The target was an AraC-type arabinose-binding/dimerisation domain-containing protein.

Target sequence: MKYQDKAQFEKANVFGKGNPNTAYAQYFKGNSFLNLLLKPGEPFVVANVTFEPGCRNNWHVHHATNGGGQILICTCGEGWYVEEGKEPVSLHEGSVLFIKPEVKHWHGAKKDSYFSHVAVEVPGENTSNEWLEAVSDDEYAKLA

Starting minibinder sequence: SKFLLEKYLKAKTDEEKKEVLIERIKELLFELVAAFVSGEDPAEEMERIRRLAQAIAANDDEAIKKALQ

This is the structural model for those sequences.
Amino acid sequence: MKYQDKAQFEKANVFGKGNPNTAYAQYFKGNSFLNLLLKPGEPFVVANVTFEPGCRNNWHVHHATNGGGQILICTCGEGWYVEEGKEPVSLHEGSVLFIKPEVKHWHGAKKDSYFSHVAVEVPGENTSNEWLEAVSDDEYAKLA
Amino acid sequence: SKFLLEKYLKAKTDEEKKEVLIERIKELLFELVAAFVSGEDPAEEMERIRRLAQAIAANDDEAIKKALQ
């Protein structure tokens, strides 16, 4: 479902937007928000990530030599997932993705919708995140 | 689980319901990680997560109750 109205979206965003994503803001175009759902020290890092319309992260890669990667559990609004060299994937409520390590990708909101997903950092060995180039307005505009 | 379903049924506020849903996500993630560690195909664990996400998004109380079992 597309959400253009902030108040309607916030009511439907069950896991909540939390606070501005200031720690990672340099790797996003637009405004995003982070709500940590599990306490620090739990075996998983689990957060609800909220994107304003048109907001998206840079191209990036989750590195690991064993295990690793990220799970997205889409719960509110509509977004895009784009993997290098593949067709864009439309995200909506009920979309679940396993993003494998070493895959260059980006994701974010559609231009006409707020978007939230739960992000799960999959445990692994030698894990790290590599942030790459921004997704330009021209590249983003090619999406429907 | 039976415990989370009972907690959900007794929840008086939206916040209490949200806490139960977070606990269910945690349970399903432990099952998913266990499948990865044992070298098993995680397809069933992924499907349970999908059903929960769809139930939450639809605000379908019966589907949520089923996903909590």

All structures and outcomes described here were computed predictions, and none was measured.

## Variant 1: position 53

The first variant carried isoleucine in place of Ala53, a residue of binder helix 3 that only grazed target Ile73, Cys74, Gly94 and Val96. Predicted binding was greatly improved, and this variant became the template, the design on which further substitutions were made and against which they were compared. Ile53 packed against target Phe15, Ile73, Thr75, Glu93 and Gly94, probably filling a largely nonpolar hollow that alanine had left open. Elsewhere, binder Leu21 reached target Val14, and binder Lys26 engaged target Leu37, while binder Arg50 lost contact with target Val96.

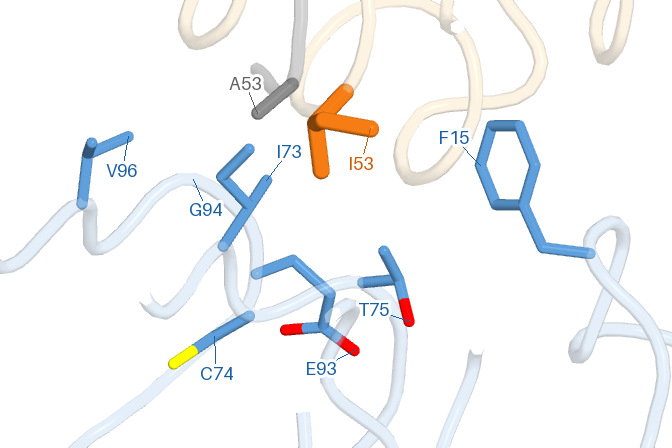
Isoleucine (orange) in place of binder Ala53 (gray), with target residues including Phe15, Ile73, Thr75 and Glu93 in blue. These views use one predicted model apiece and draw its polar contacts as dashes; the text goes by what most predictions agree on, which may be fewer bonds.

## Variant 2: position 32

Valine was put in place of Leu32, which rested on target Ile71 from binder helix 2. Predicted affinity was much lower, and leucine was kept. Val32 only brushed Ile71, and the binder lost its contacts with target Val14 through Leu21 and with target Leu37 through Lys26, although binder Leu29 gained target Phe44. Valine was probably too short for this position.

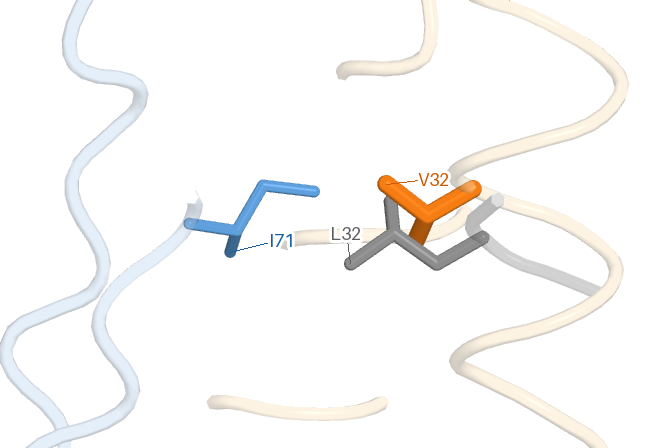
Valine in place of binder Leu32, beside target Ile71.

## Variant 3: position 54

This variant had methionine in place of Gln54, a helix 3 residue in marginal contact with target Glu93 and Gly94. Predicted binding was essentially unchanged, so the template stayed. Met54 lay more closely against both loop residues, which suggested that extra packing here was worth little.

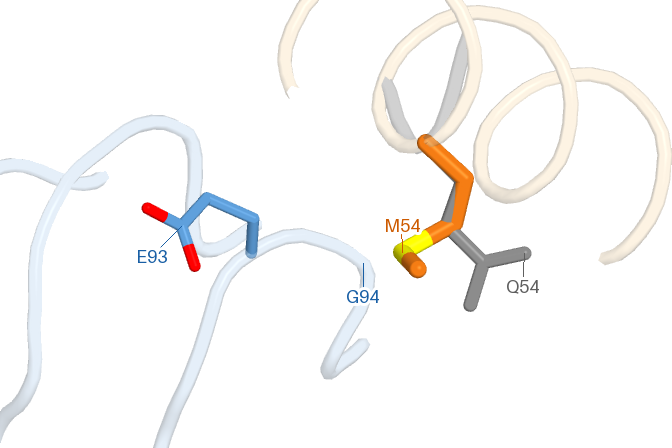
Methionine in place of binder Gln54, with target Glu93 and Gly94.

## Variant 4: position 50

Binder Arg50, in helix 3, lay against target Gly94 and hydrogen-bonded to its backbone. With leucine in place of Arg50, the design scored far below the template and was set aside. Leu50 still touched Gly94, but its side chain could not form the hydrogen bond, a likely cause of the decline. Packing of binder Leu21 on target Val14 and of binder Lys26 on target Leu37 also disappeared.

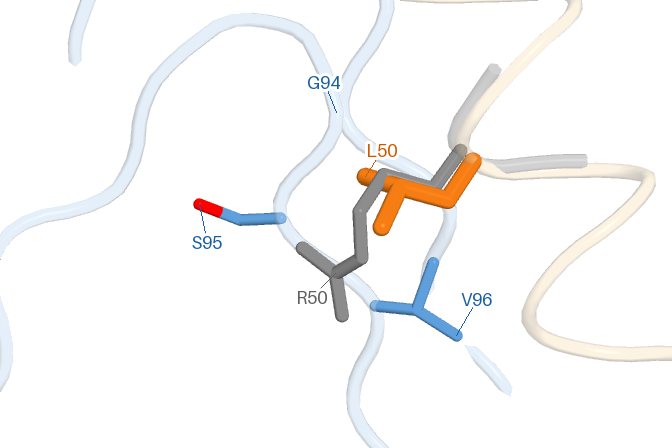
Leucine in place of binder Arg50, with target Gly94, Ser95 and Val96.

## Variant 5: position 26

Isoleucine was introduced in place of Lys26, a helix 2 residue that touched target Leu37 and Leu38 and hydrogen-bonded to the Leu37 backbone. The variant was predicted to bind better and became the template. Ile26 kept both leucine contacts without the hydrogen bond, and binder Ile22 also reached Leu37. An uncharged, branched side chain plausibly suited this greasy loop better than lysine did.

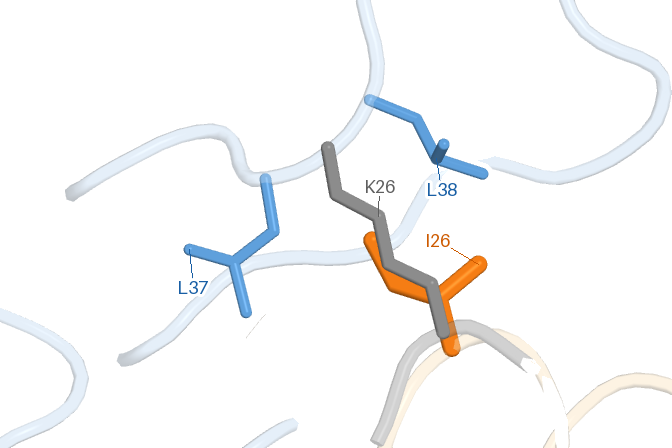
Isoleucine in place of binder Lys26, with target Leu37 and Leu38.

## Variant 6: position 26

The next substitution was methionine in place of Ile26, which sat against target Leu37 and Leu38. Predicted binding was reduced, and isoleucine stayed. Met26 contacted target Val46 instead of the two leucines, and binder Phe30 lost Leu38 as well. Hydrophobic character alone seemed insufficient once the side chain had left this loop.

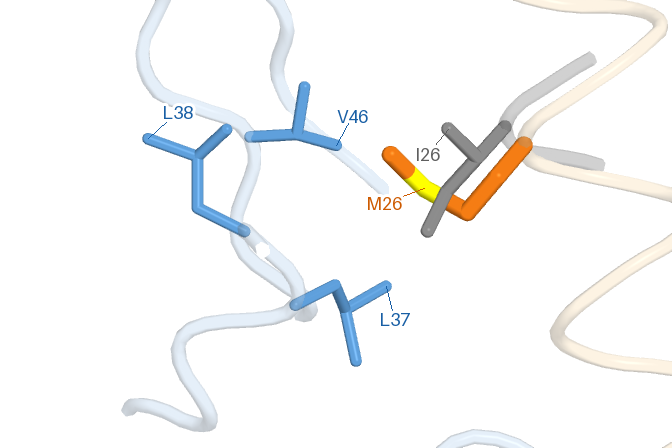
Methionine in place of binder Ile26, with target Leu37, Leu38 and Val46.

## Variant 7: position 22

Tyrosine was tested in place of Ile22, a helix 2 residue bridging target Phe15 and Leu37. The substitution was expected to reduce affinity and was not carried forward. Tyr22 retained only the Leu37 contact. Its large, rigid ring may have been unable to fit against Phe15.

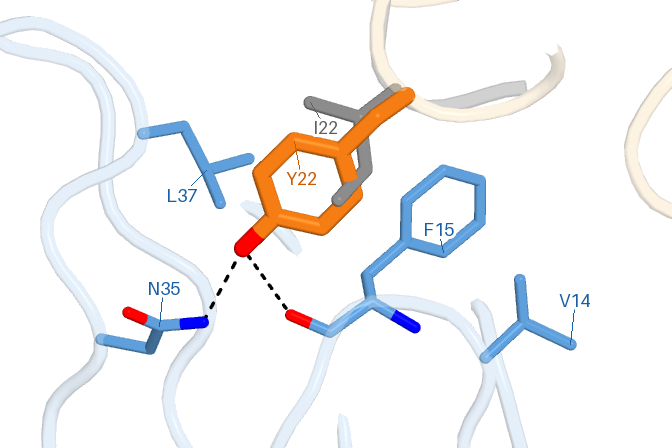
Tyrosine in place of binder Ile22, with target Val14, Phe15, Asn35 and Leu37.

## Variant 8: position 29

This variant carried isoleucine in place of Leu29, which extended from binder helix 2 to the target strand residues Ile73 and Val120. Predicted affinity was higher, making it the new template. Ile29 kept both contacts and added target Phe44 and Val46, while binder Ile22 lost target Leu37. Because leucine and isoleucine are isomers, the gain probably came from shape, with branching nearer the backbone giving a better fit.

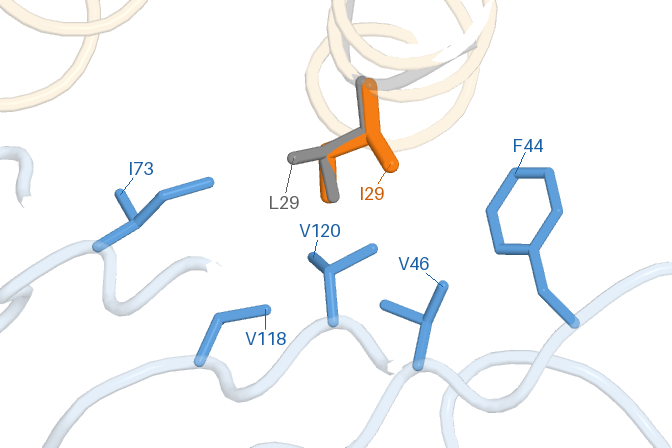
Isoleucine in place of binder Leu29, with target Phe44, Val46, Ile73 and Val120.

## Variant 9: position 54

Aspartate was put in place of Gln54, which only skimmed target Glu93 and Gly94. The design scored about level with the template and was not adopted. Asp54 made the same faint contacts. The position was apparently peripheral enough to tolerate a negative charge near Glu93.

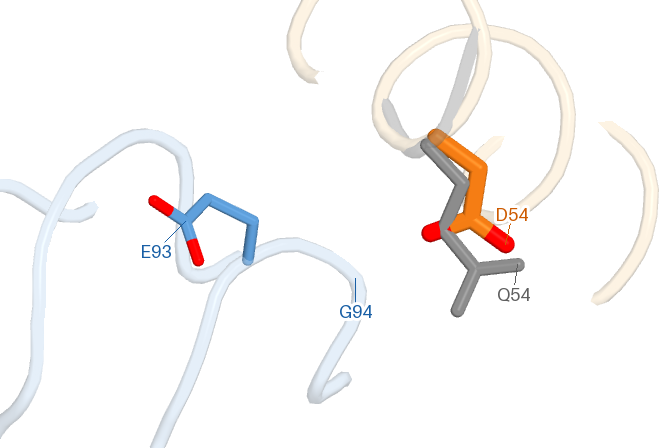
Aspartate in place of binder Gln54, with target Glu93 and Gly94.

## Variant 10: position 25

Binder Ile25, in helix 2, leaned on target Phe15. Asparagine in place of Ile25 left predicted binding about the same, and the template was retained. Asn25 still met Phe15, suggesting that a polar side chain of modest size could serve here.

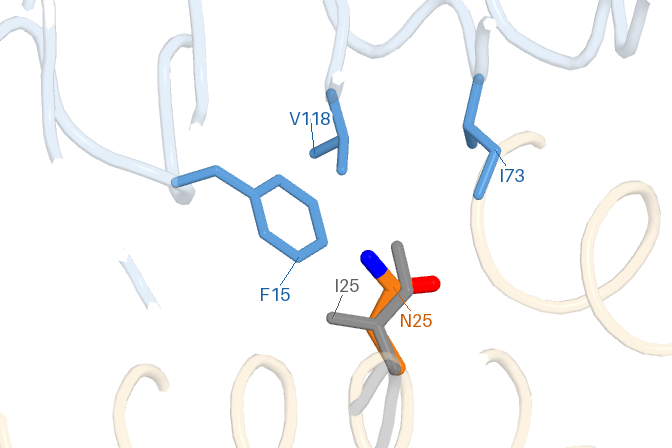
Asparagine in place of binder Ile25, with target Phe15, Ile73 and Val118.

## Variant 11: position 36

Tryptophan was introduced in place of Phe36, a helix 2 residue touching target Ile71 and Phe98. Predicted affinity hardly moved, and phenylalanine was kept. Trp36 lost Ile71 but held Phe98, which also gained contacts from binder Leu32, Pro42 and Met46. Binder Val33 parted from target Pro123. These gains and losses may have cancelled out.

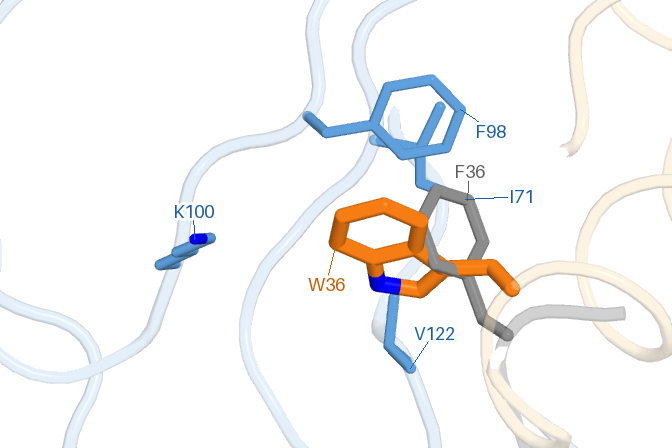
Tryptophan in place of binder Phe36, with target Ile71, Phe98, Lys100 and Val122.

## Variant 12: position 30

This variant had tyrosine in place of Phe30, whose ring projected from helix 2 onto target Leu38, Pro43 and Phe44. It was predicted to bind about as well as the template, which stayed in use. Tyr30 made the same contacts, so the shared ring probably did the work, with little contribution from the hydroxyl.

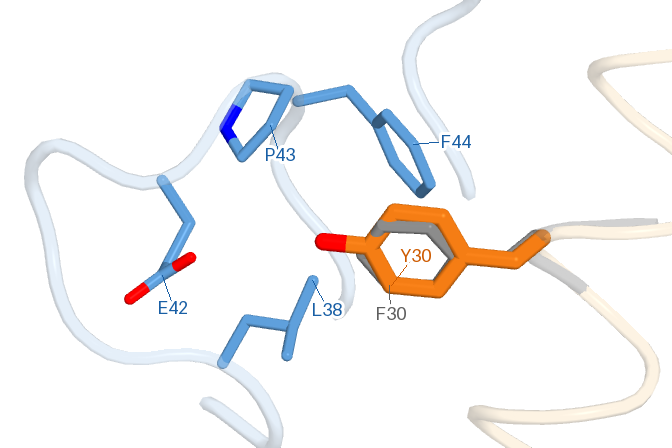
Tyrosine in place of binder Phe30, with target Leu38, Glu42, Pro43 and Phe44.

## Variant 13: position 29

Valine was tested in place of Ile29, which contacted target Phe44, Val46, Ile73 and Val120. Predicted binding was effectively unchanged, and isoleucine remained. Val29 kept only Phe44 and Val120. The earlier advantage of isoleucine over leucine therefore seemed to owe less to its wider reach than to features shared with valine: branching at the beta carbon and perhaps the Phe44 contact.

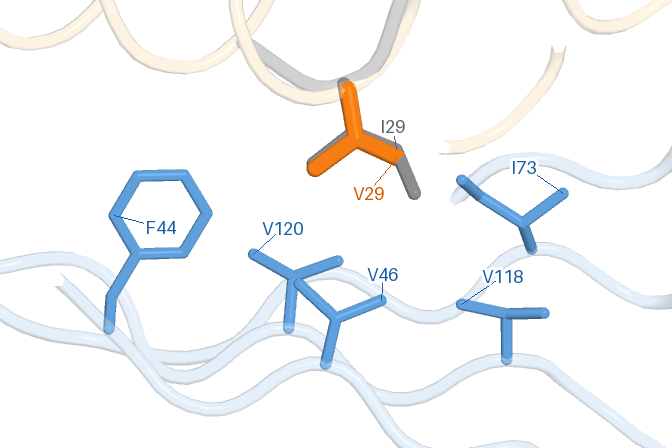
Valine in place of binder Ile29, with target Phe44, Val46, Ile73 and Val120.

## Variant 14: position 26

Leucine was put in place of Ile26, the binder's partner for target Leu37 and Leu38. Predicted affinity was similar, and the substitution was not retained. Leu26 held both leucines and added target Val46. Methionine had also reached Val46 but had given up the leucines, so contact with that pair appeared to matter more.

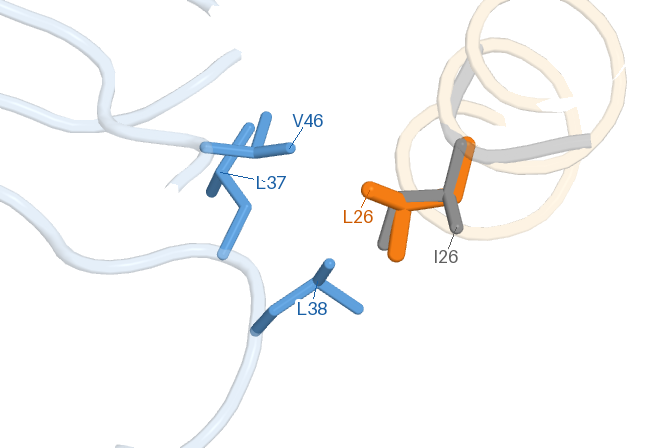
Leucine in place of binder Ile26, with target Leu37, Leu38 and Val46.

## Variant 15: position 46

Binder Met46, in helix 3, lay on target Val96. With serine in place of Met46, the design scored on a par with the template and did not replace it. Ser46 only grazed target Val96 and Phe98. Binder Leu32 and Pro42 picked up Phe98, and binder Phe36 shifted from target Ile71 to Val122, while binder Val33 and Ile53 lost target Pro123 and Ile73, respectively. Either methionine contributed little or the rearrangement compensated for it.

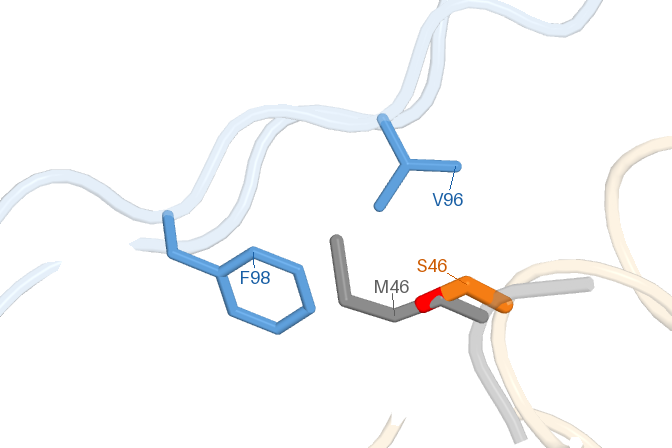
Serine in place of binder Met46, with target Val96 and Phe98.

## Variant 16: position 22

Lysine was introduced in place of Ile22, which in this template rested on target Phe15. No appreciable change in affinity was predicted, and isoleucine was kept. Lys22 touched target Val14 and Phe15, probably through its flexible hydrocarbon stem, preserving the contact that tyrosine had lost. Binder Ile26 and Val37 gained target Phe15 and Pro123, respectively, while binder Leu21, Ile29 and Ile53 lost their respective contacts with target Val14, Phe44 and Phe15.

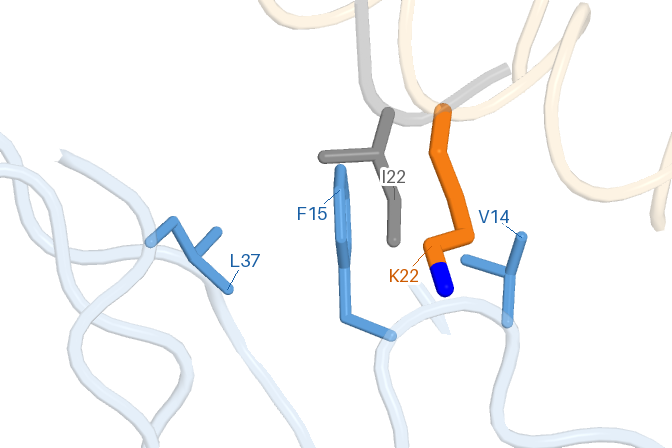
Lysine in place of binder Ile22, with target Val14, Phe15 and Leu37.

## Variant 17: position 46

This variant carried isoleucine in place of Met46, the neighbor of target Val96. Predicted binding was about the same, so methionine stayed. Ile46 maintained the Val96 contact. Together with the serine result, this suggested that the position made few demands on its side chain.

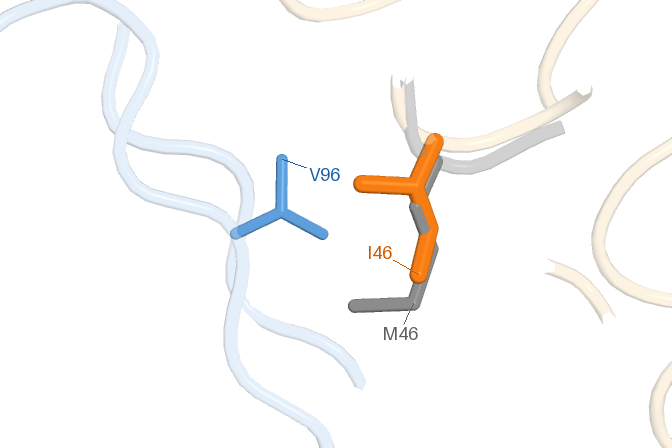
Isoleucine in place of binder Met46, beside target Val96.

## Variant 18: position 25

Histidine was tested in place of Ile25, which abutted target Phe15. The variant was predicted to bind worse and was set aside. His25 kept Phe15 and added target Ile73, but binder Ile56 lost its own Phe15 contact. Since asparagine had been tolerated, the bulk or shape of the ring was a likelier cause than polarity.

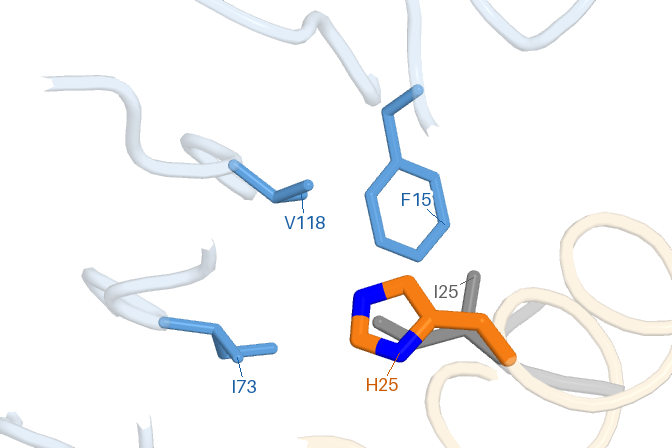
Histidine in place of binder Ile25, with target Phe15, Ile73 and Val118.

## Final design and target preferences

The best design overall was variant 8, with isoleucine in place of each of Lys26, Leu29 and Ala53. It was predicted to bind far better than the starting design, and its interface was modelled with confidence.

Final sequence: SKFLLEKYLKAKTDEEKKEVLIERIIELIFELVAAFVSGEDPAEEMERIRRLIQAIAANDDEAIKKALQ

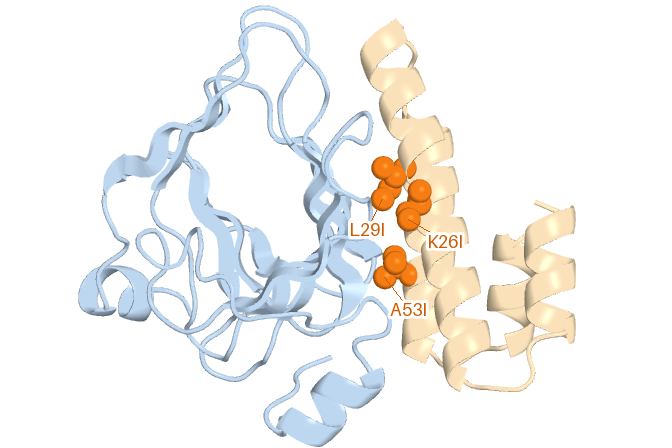
The final complex, with the target in pale blue, the binder in pale orange and the side chains that differ from the start as orange spheres.

The predictions favored a mostly hydrophobic face on binder helices 2 and 3. The largest effects supported a bulky aliphatic residue such as isoleucine at binder position 53, near target Phe15, Ile73 and Thr75; leucine at 32, long enough to reach target Ile71; and arginine at 50, beside target Gly94. The arginine's backbone hydrogen bond was not evident in the final model, so its role remained uncertain. Also favored were isoleucine or leucine at binder position 26, against target Leu37 and Leu38, and beta-branched isoleucine or valine at 29, against target Phe44 and Val120.

Binder positions 30 and 36 each accepted another aromatic residue, although nonaromatic ones were not tried. Positions 46 and 54 tolerated both polar and nonpolar side chains. Next to target Phe15, binder position 22 accepted isoleucine or lysine, and 25 accepted isoleucine or asparagine.

In the binder, the predictions argued against undersized residues at 53 and 32, leucine at 50 or 29, lysine or methionine at 26, and the rings of tyrosine at 22 and histidine at 25.